The binder covers a patch of helices and loops on 3-dehydroquinate dehydratase from Bacillus cereus. This surface combines exposed aromatic rings with aliphatic side chains, several arginines and a few acidic groups. The binder is a nanobody, which meets it with all three complementarity-determining loops (CDRs) and part of its framework.

Target sequence: MKKVLLVNGPNLNRLGVREVNVYGKGTLATLEADMKQEAETMGVELECFQSNHEGAIIDRIHEAEDIYEGIILNPGAFTHYSYAIRDAIASISIPVIEVHISNIHQRESFRHESVTAAVCAGQIVGFGFYGYKLALFALMEKLREA

Starting binder sequence: QWQLVESGGGLVQAGGSLRLSCTASGFTVSEDDIGWYRQTAGNEREWVAFILGGGHRFYADSVKGRFTISRDNAKNTVYLQMNSLKPEDTAVYYCAADPADDSSDPDYWGQGTPVTVSS

In silico complex, binder last:
């Protein structure tokens, strides 16, 4: 059975606190439950991790190489400036797919650049919570081809 | 219930300085992405400067080296220090908060504070 890690970065533990009508609305808990159910239907064990701390995310990425077949990562705000997370991703041999709930290219221009995407296997933006399911499907396809 | 209130705008001569303040109530500025936009007549609002929840700062090219954004968590306030002001900086300045990268627009906006830079 393949194992996959879902990592959500800073402030994503606060999903559902604001009155925002975006795709895939709900809480972090509902996202995680939906994703675990989707993984189960694919015969995949999905584990979830969220942290607001850069170092904790880095440590979890390093640890994941020996445990999981791949990572789905929403780095939150670290997307735009964390070369440390970029280096952590570049240092491991399993694929990472970057996901964002919003279409970051419709935001402030500093958000258009992801310092992490260049070392990821792909990036999915702008599909709300559904983007996480798209990332899982894309990851499983990449693992089948390997 | 959640509010942002700007202050510090006014009239200033070119080359002068102003300090804008944005005080939040109902939430904590240290946790959110908070920044400044400006709007001139007949144009869309444009972003100026942001400070992210982790403290990292971004500036629009037109203001780099002249403007500095900072945060005072004890006062729940974000500042925009504007130096070497130019007539092109004349606009209404808005404070906006964007707590997470989970929407396409900031969630909260202030009422705006006008800044006029005379030649």
């Amino acid at each position: 059975m393949k194992k996959v890690l879902l990592v959500n970065g800073p402030n994503l533990n606060r999903l559902g606190v604001r009155e925002v009508n975006v795709y895939g609305k709900g809480t972090l808990a509902t996202l995680e439950a939906d994703m675990k159910q989707e993984a189960e239907t694919m015969g995949v064990e999905l584990e979830c991790f969220q942290s607001n701390h850069e170092g904790a995310i880095i440590d979890r990425i390093h640890e994941a190489e020996d445990i999981y077949e791949g990572i789905i990562l929403n780095p939150g705000a670290f997307t735009h400036y964390s070369y440390a997370i970029r280096d952590a991703i570049a240092s491991i041999s399993i694929p990472v797919i970057e996901v964002h709930i919003s279409n970051i290219h419709q935001r402030e221009s500093f958000r258009h650049e992801s310092v992490t995407a260049a070392v990821c296997a792909g990036q999915i933006v702008g599909f709300g919570f559904y983007g996480y399911k798209l990332a899982l499907f894309a990851l499983m396809e990449k693992l089948r081809e390997a | 219930q959640w509010q942002l209130v700007e202050s510090g705008g006014g009239l200033v001569q070119a080359g002068g300085s102003l300090r804008l303040s944005c005080t939040a109530s109902g939430f904590t500025v240290s946790e959110d992405d908070i920044g400044w936009y400006r709007q001139t007549a007949g144009n869309e609002r444009e972003w100026v400067a942001f400070i992210l929840g982790g403290g990292h700062r971004f500036y629009a090219d037109s203001v780099k080296g002249r403007f500095t954004i900072s945060r005072d968590n004890a006062k729940n306030t974000v500042y925009l220090q504007m130096n070497s002001l130019k007539p092109e900086d004349t606009a209404v300045y808005y404070c906006a908060a964007d707590p997470a990268d989970d929407s396409s627009d900031p969630d909260y906006w202030g009422q705006g504070t006008p800044v006029t830079v005379s030649s």

All structures and binding effects here are computed, not measured, and may be mistaken. Numbering is sequential along each chain and follows no antibody scheme. Each step edits the binder and is compared with the baseline, the best design so far.

## Step 1: Ala100 and Ser104

We begin in CDR3 with Ala100 to Trp and Ser104 to Asp. The alanine grazes target Asn11, and the serine's backbone hydrogen-bonds to target Arg107. With both edits in place, the binder is predicted to match the baseline, so neither is kept.

Trp100 lies against target Asn11, Arg14 and Leu15, while Asp104 preserves the backbone bond. The extra contact may be worth little, or the edits may offset each other.

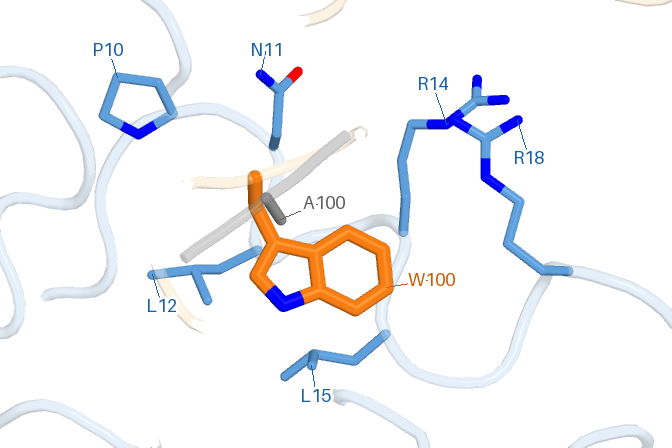
Ala100 to Trp, with the old side chain gray, the new one orange, and target residues including Asn11, Arg14 and Leu15 blue. Throughout, dashed lines are the polar contacts of just the one model drawn; only those that persist from model to model count as bonds in the text.

## Step 2: Pro99 and Ser104

The edits are Pro99 to Phe and Ser104 to Gly. In CDR3, the proline brushes target Asn11 and Arg18, and the serine's backbone bonds to target Arg107. The binder bearing this pair is predicted to outperform the baseline, and both edits carry forward.

Phe99 rests on target Arg18, Gly104 keeps the backbone bond, and binder Asp102 gains a hydrogen bond to target His100. Aromatic rings pack well against arginine, and glycine may let the loop settle, but their contributions cannot be separated.

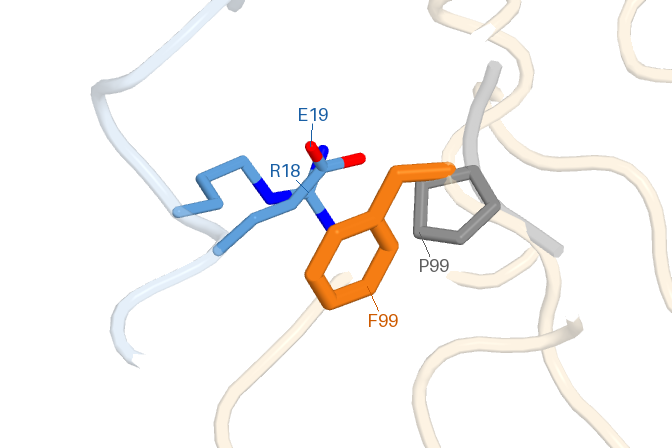
Pro99 to Phe, beside target Arg18 and Glu19.

## Step 3: Asp102

Consider Asp102 to Met. This CDR3 aspartate hydrogen-bonds to target Asn74, His100, Ser102 and the backbone of Ile101. Predicted affinity for the variant stays about the same, and the baseline stands.

Methionine gives up that network and leans on target Leu15 and Glu19. New packing may roughly repay the lost bonds.

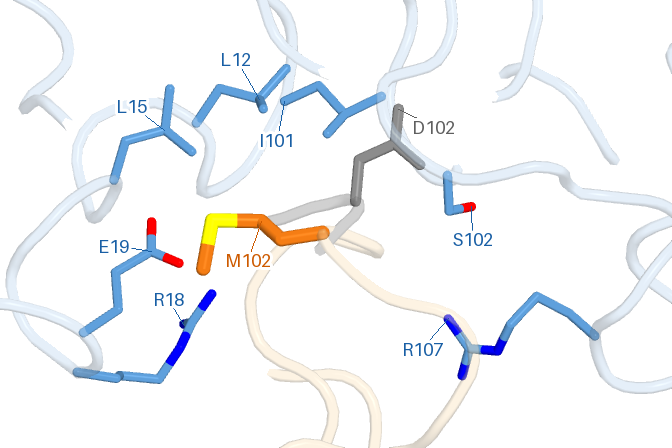
Asp102 to Met, among target Leu15, Glu19, Ile101 and Ser102.

## Step 4: Glu31

In CDR1, the edit is Glu31 to Asn. The glutamate forms a salt bridge with target Arg14, and its backbone bonds to target Asn11. With Asn31 in place, the modelled binder appears to fall slightly short of the baseline.

The backbone bond survives, but a neutral amide cannot form the salt bridge, which probably explains the small cost.

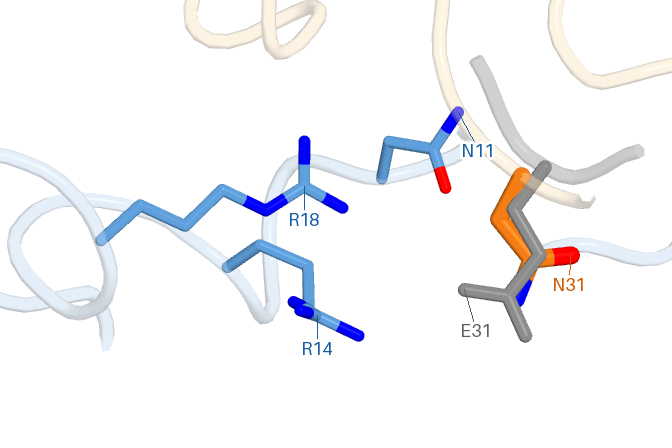
Glu31 to Asn, near target Asn11, Arg14 and Arg18.

## Step 5: Phe99 and Ala100

Phe99 to Gly is paired with Ala100 to Gln. The old residues contact target Arg18 and Asn11, respectively. The binder bearing both is expected to underperform the baseline.

Gln100 reaches target Leu15 and hydrogen-bonds to the backbone of target Arg14, while Gly99 scarcely meets the surface. Losing the ring is a plausible cause, though the glutamine may share responsibility.

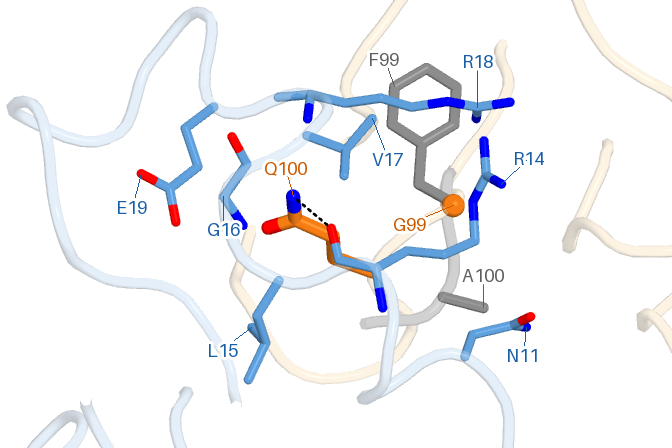
Phe99 to Gly and Ala100 to Gln, with target Asn11, Arg14, Leu15 and Arg18.

## Step 6: Phe99 and Gly104

Now take Phe99 to Pro with Gly104 to Asp. The ring sits against target Arg18, and the glycine's backbone bonds to target Arg107. Predicted affinity for this variant goes down.

Both contacts persist, and Asp104 adds a bond to the backbone of target Asn103. However, binder Asp98 loses its salt bridge to target Arg111, and binder Asp102 its bond to target Asn74. The pair may seat CDR3 less favorably.

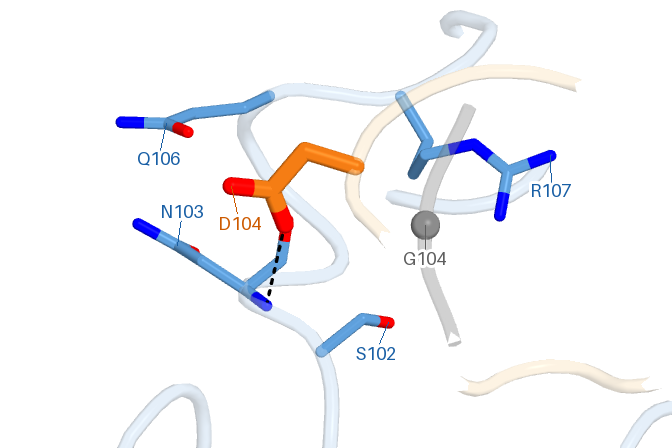
Gly104 to Asp, beside target Asn103 and Arg107.

## Step 7: Phe58

In CDR2, Phe58 to Trp enlarges a ring that nestles against target Tyr81 and Phe110. With Trp58 in place, the binder is predicted to bind less well than the baseline.

Tryptophan touches target His80 and Phe110 but leaves Tyr81, and binder Phe99 comes off target Arg18. The larger ring seems to fit this aromatic patch less comfortably.

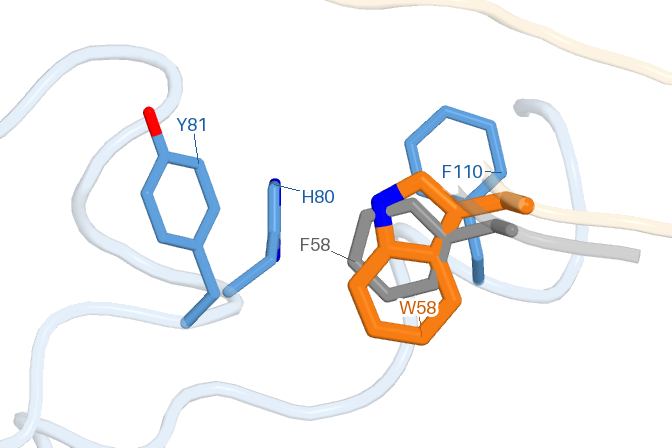
Phe58 to Trp, with target His80, Tyr81 and Phe110.

## Step 8: Phe99 and Asp102

Phe99 to Ala trims the side chain on target Arg18, while Asp102 to Leu replaces the one bonded to target Asn74, His100 and Ser102. The binder bearing these edits is computed to trail the baseline.

Ala99 still touches target Arg18, and its backbone bonds to target Asn11. Leu102 meets target Leu15 and Ile101. The missing ring, the lost polar network or both could account for the decline.

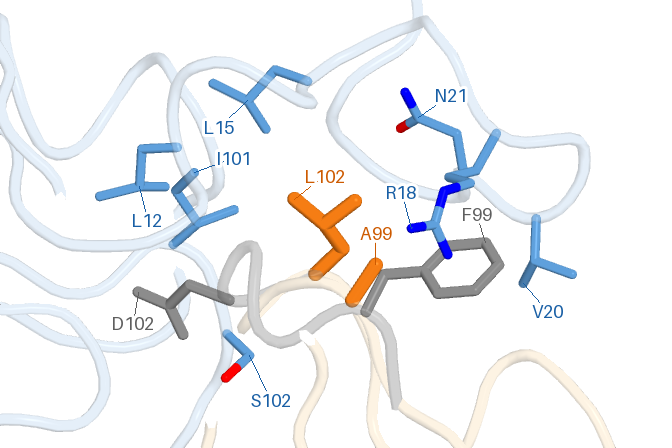
Phe99 to Ala and Asp102 to Leu, near target Leu15, Arg18 and Ile101.

## Step 9: Ser103

Ser103 to Glu adds a charge where CDR3 only skims target Lys25 and Ser102. Predicted affinity for the variant goes down slightly.

Glu103 forms a salt bridge with target Arg18 and bonds to the backbone of target Gly16, but it also approaches target Glu19. Meanwhile, binder Asp33 loses its bridge to target Arg111. Repulsion and rearrangement may outweigh the gains.

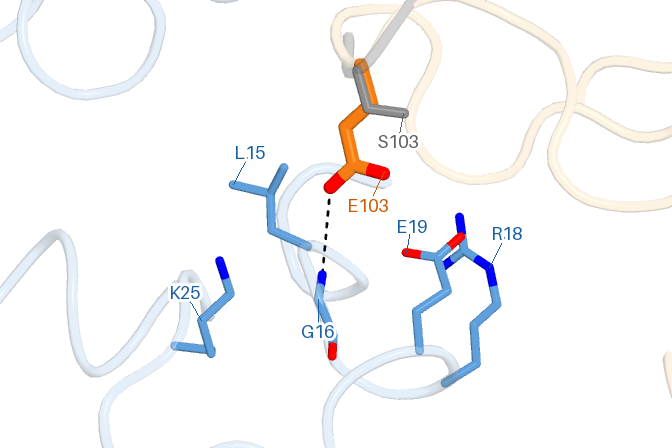
Ser103 to Glu, among target Gly16, Arg18 and Glu19.

## Step 10: Phe58 and Asp102

Here Phe58 to Pro accompanies Asp102 to Glu. The ring contacts target Tyr81 and Phe110, and the aspartate holds the polar network around target His100. With both edits in place, the modelled binder appears to underperform the baseline.

The binder shifts on the target. Pro58 retains only target Phe110, while Glu102 engages target Ser102 and Arg107. Reduced aromatic packing and the longer acid could each contribute.

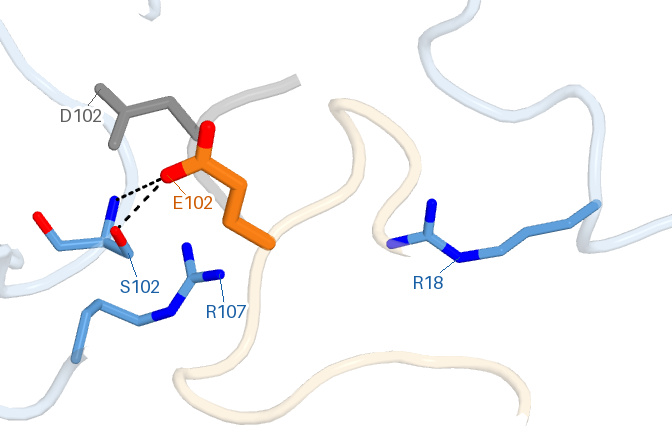
Asp102 to Glu, near target Ser102 and Arg107, with the old binder overlaid on the new pose.

## Step 11: Phe58

Phe58 to Leu offers target Tyr81 and Phe110 an aliphatic partner in place of a ring. The binder bearing Leu58 is predicted to do worse than the baseline.

Leucine keeps target Phe110 but, like tryptophan, loses Tyr81. Hydrophobicity alone seems insufficient here without a shape that spans both target rings.

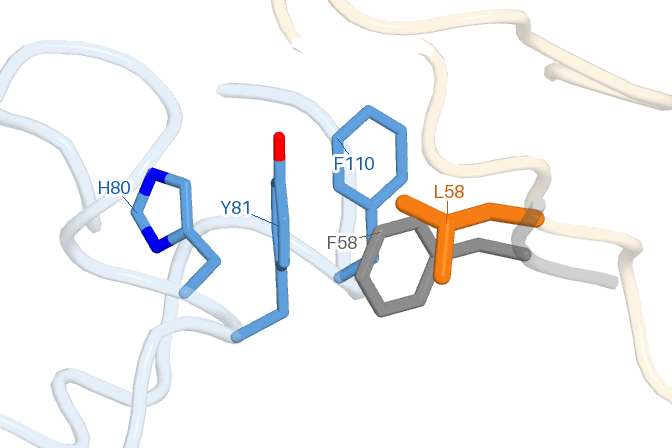
Phe58 to Leu, beside target His80, Tyr81 and Phe110.

## Step 12: Phe58 and Phe99

Phe58 to Ser and Phe99 to Asp make two aromatic positions polar. The first ring lies on target Tyr81 and Phe110, the second on target Arg18. Predicted affinity for this variant drops steeply.

Ser58 touches only target Phe110. Asp99 forms a salt bridge with target Arg18 but sits near the like charge of target Glu19. Lost packing at two sites, perhaps with added repulsion, is the likely cause.

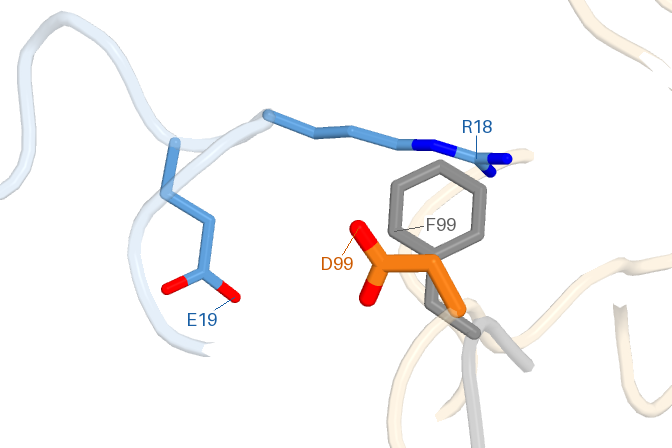
Phe99 to Asp, with target Arg18 and Glu19.

## Step 13: Gly104

Gly104 to Trp adds bulk to a residue whose backbone bonds to target Arg107. With Trp104 in place, the binder is expected to bind a little less well than the baseline.

The indole contacts target Ile101, Ser102 and Gly126, but the backbone bond disappears. The new packing apparently does not quite replace it.

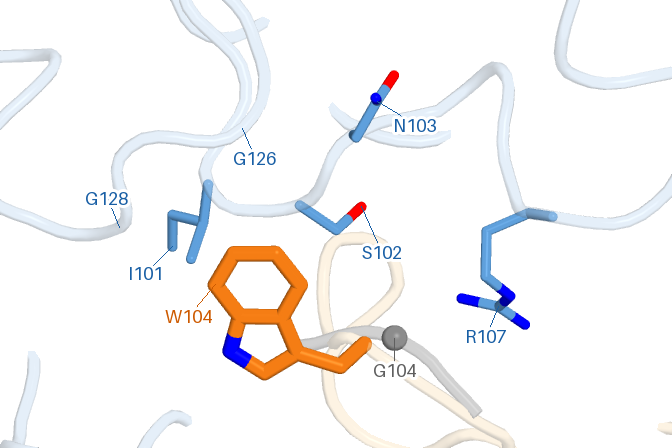
Gly104 to Trp, among target Ile101, Ser102, Arg107 and Gly126.

## Step 14: Ser103

Ser103 to Gly strips the side chain from a residue in faint contact with target Lys25 and Ser102. The binder bearing Gly103 is predicted to underperform the baseline.

Glycine also makes little contact, so the local picture explains little. The binder shifts, however, parting its Phe99 from target Arg18 and its Asp102 from target Asn74 and His100. Serine may help maintain the loop's shape.

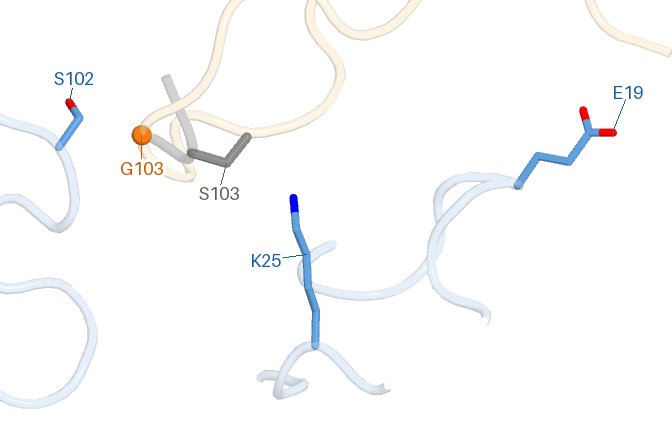
Ser103 to Gly, near target Lys25 and Ser102, with the old binder overlaid on the new pose.

## Step 15: Asp98

Asp98 to Glu lengthens a CDR3 acid that forms salt bridges with target Arg107 and Arg111, close to target Glu108. Predicted affinity for the variant goes up, and Glu98 joins the baseline.

Glutamate has the same partners and the same acidic neighbor. Binder Asp102 gains a bridge to target Arg107, while binder Glu31 loses its backbone bond to target Asn11. The extra methylene may improve salt-bridge geometry, though the contacts alone do not establish this.

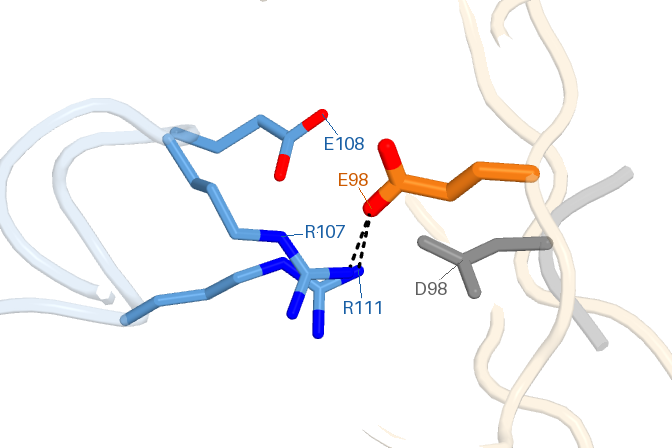
Asp98 to Glu, with target Arg107, Glu108 and Arg111.

## Step 16: Pro106

Pro106 to Arg changes a CDR3 residue that hardly reaches target Glu19. With Arg106 in place, the modelled binder appears to match the baseline, so proline stays.

The arginine pairs with target Glu108, but binder Asp102 loses its bridge to target Arg107, and binder Asp101 and Asp105 now lie near target Glu19. These electrostatic changes may cancel.

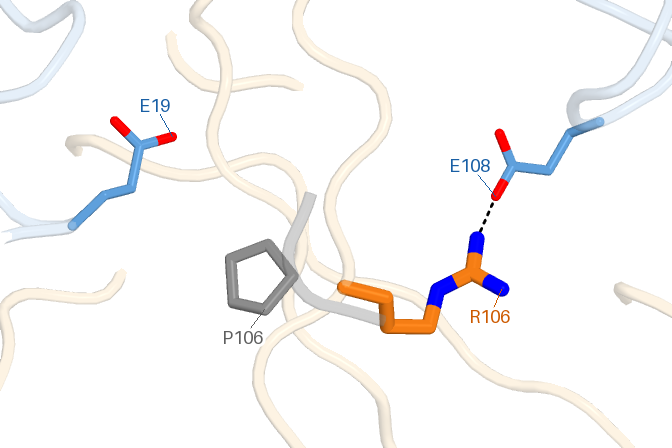
Pro106 to Arg, with target Glu19 and Glu108.

## Step 17: Asp102

Asp102 to Ile replaces the acid that now hydrogen-bonds around target Asn74 and His100 and pairs with target Arg107. The binder bearing Ile102 is predicted to edge slightly ahead of the baseline, and the edit is kept.

The pose adjusts, with Ile102 against target Leu15 and Ile101 and binder Glu31 and Phe99 gaining backbone bonds to target Asn11. Hydrophobic packing may compensate for the polar network, as with methionine. Leucine reaches the same partners in step 8, but its different neighbors, Asp98 and Ala99, prevent a direct comparison.

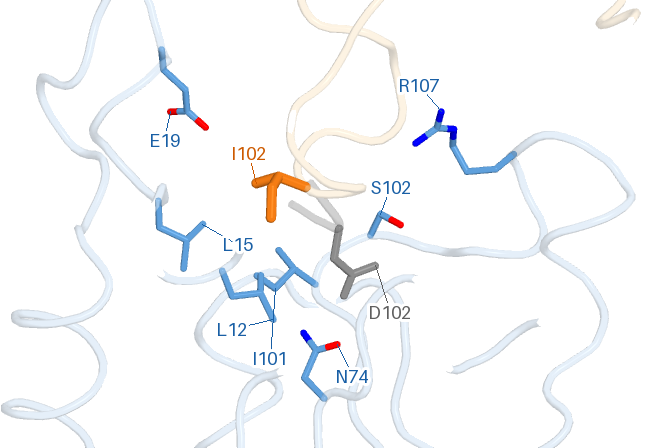
Asp102 to Ile, near target Leu15, Asn74 and Ile101, with the old binder overlaid on the new pose.

## What the target wants

The best design combines Asp98 to Glu, Pro99 to Phe, Asp102 to Ile and Ser104 to Gly, all in CDR3. It is predicted to bind far better than the start, and its interface is modelled with confidence.

Final binder sequence: QWQLVESGGGLVQAGGSLRLSCTASGFTVSEDDIGWYRQTAGNEREWVAFILGGGHRFYADSVKGRFTISRDNAKNTVYLQMNSLKPEDTAVYYCAAEFADISGDPDYWGQGTPVTVSS

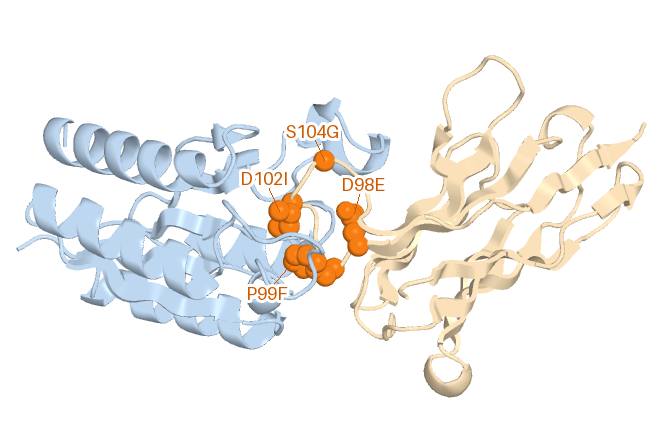
The final complex, with the target pale blue, the binder pale orange and the changed side chains as orange spheres.

Against target Tyr81 and Phe110, the predictions favor phenylalanine at binder position 58 over either tryptophan or leucine. Binder Tyr37, Trp47, Phe50, Leu52 and His56 cover this patch and nearby target Glu108, although no step tests them. The target's arginines appear to suit well-placed acids, with binder Glu98 facing Arg107 and Arg111 and binder Glu31 facing Arg14.

Around target Leu15, Arg18 and Ile101, the favored design uses an aromatic ring at binder position 99 and, by a small margin, isoleucine at 102. It also keeps Ser103 and a small residue at 104 whose backbone reaches target Arg107. Support for Phe99 is consistent but comes entirely from paired edits.

The predictions argue against acids close to target Glu19, glycine at binder position 103 and tryptophan at 104. On this surface, an added contact is worth judging by what it displaces elsewhere in the interface.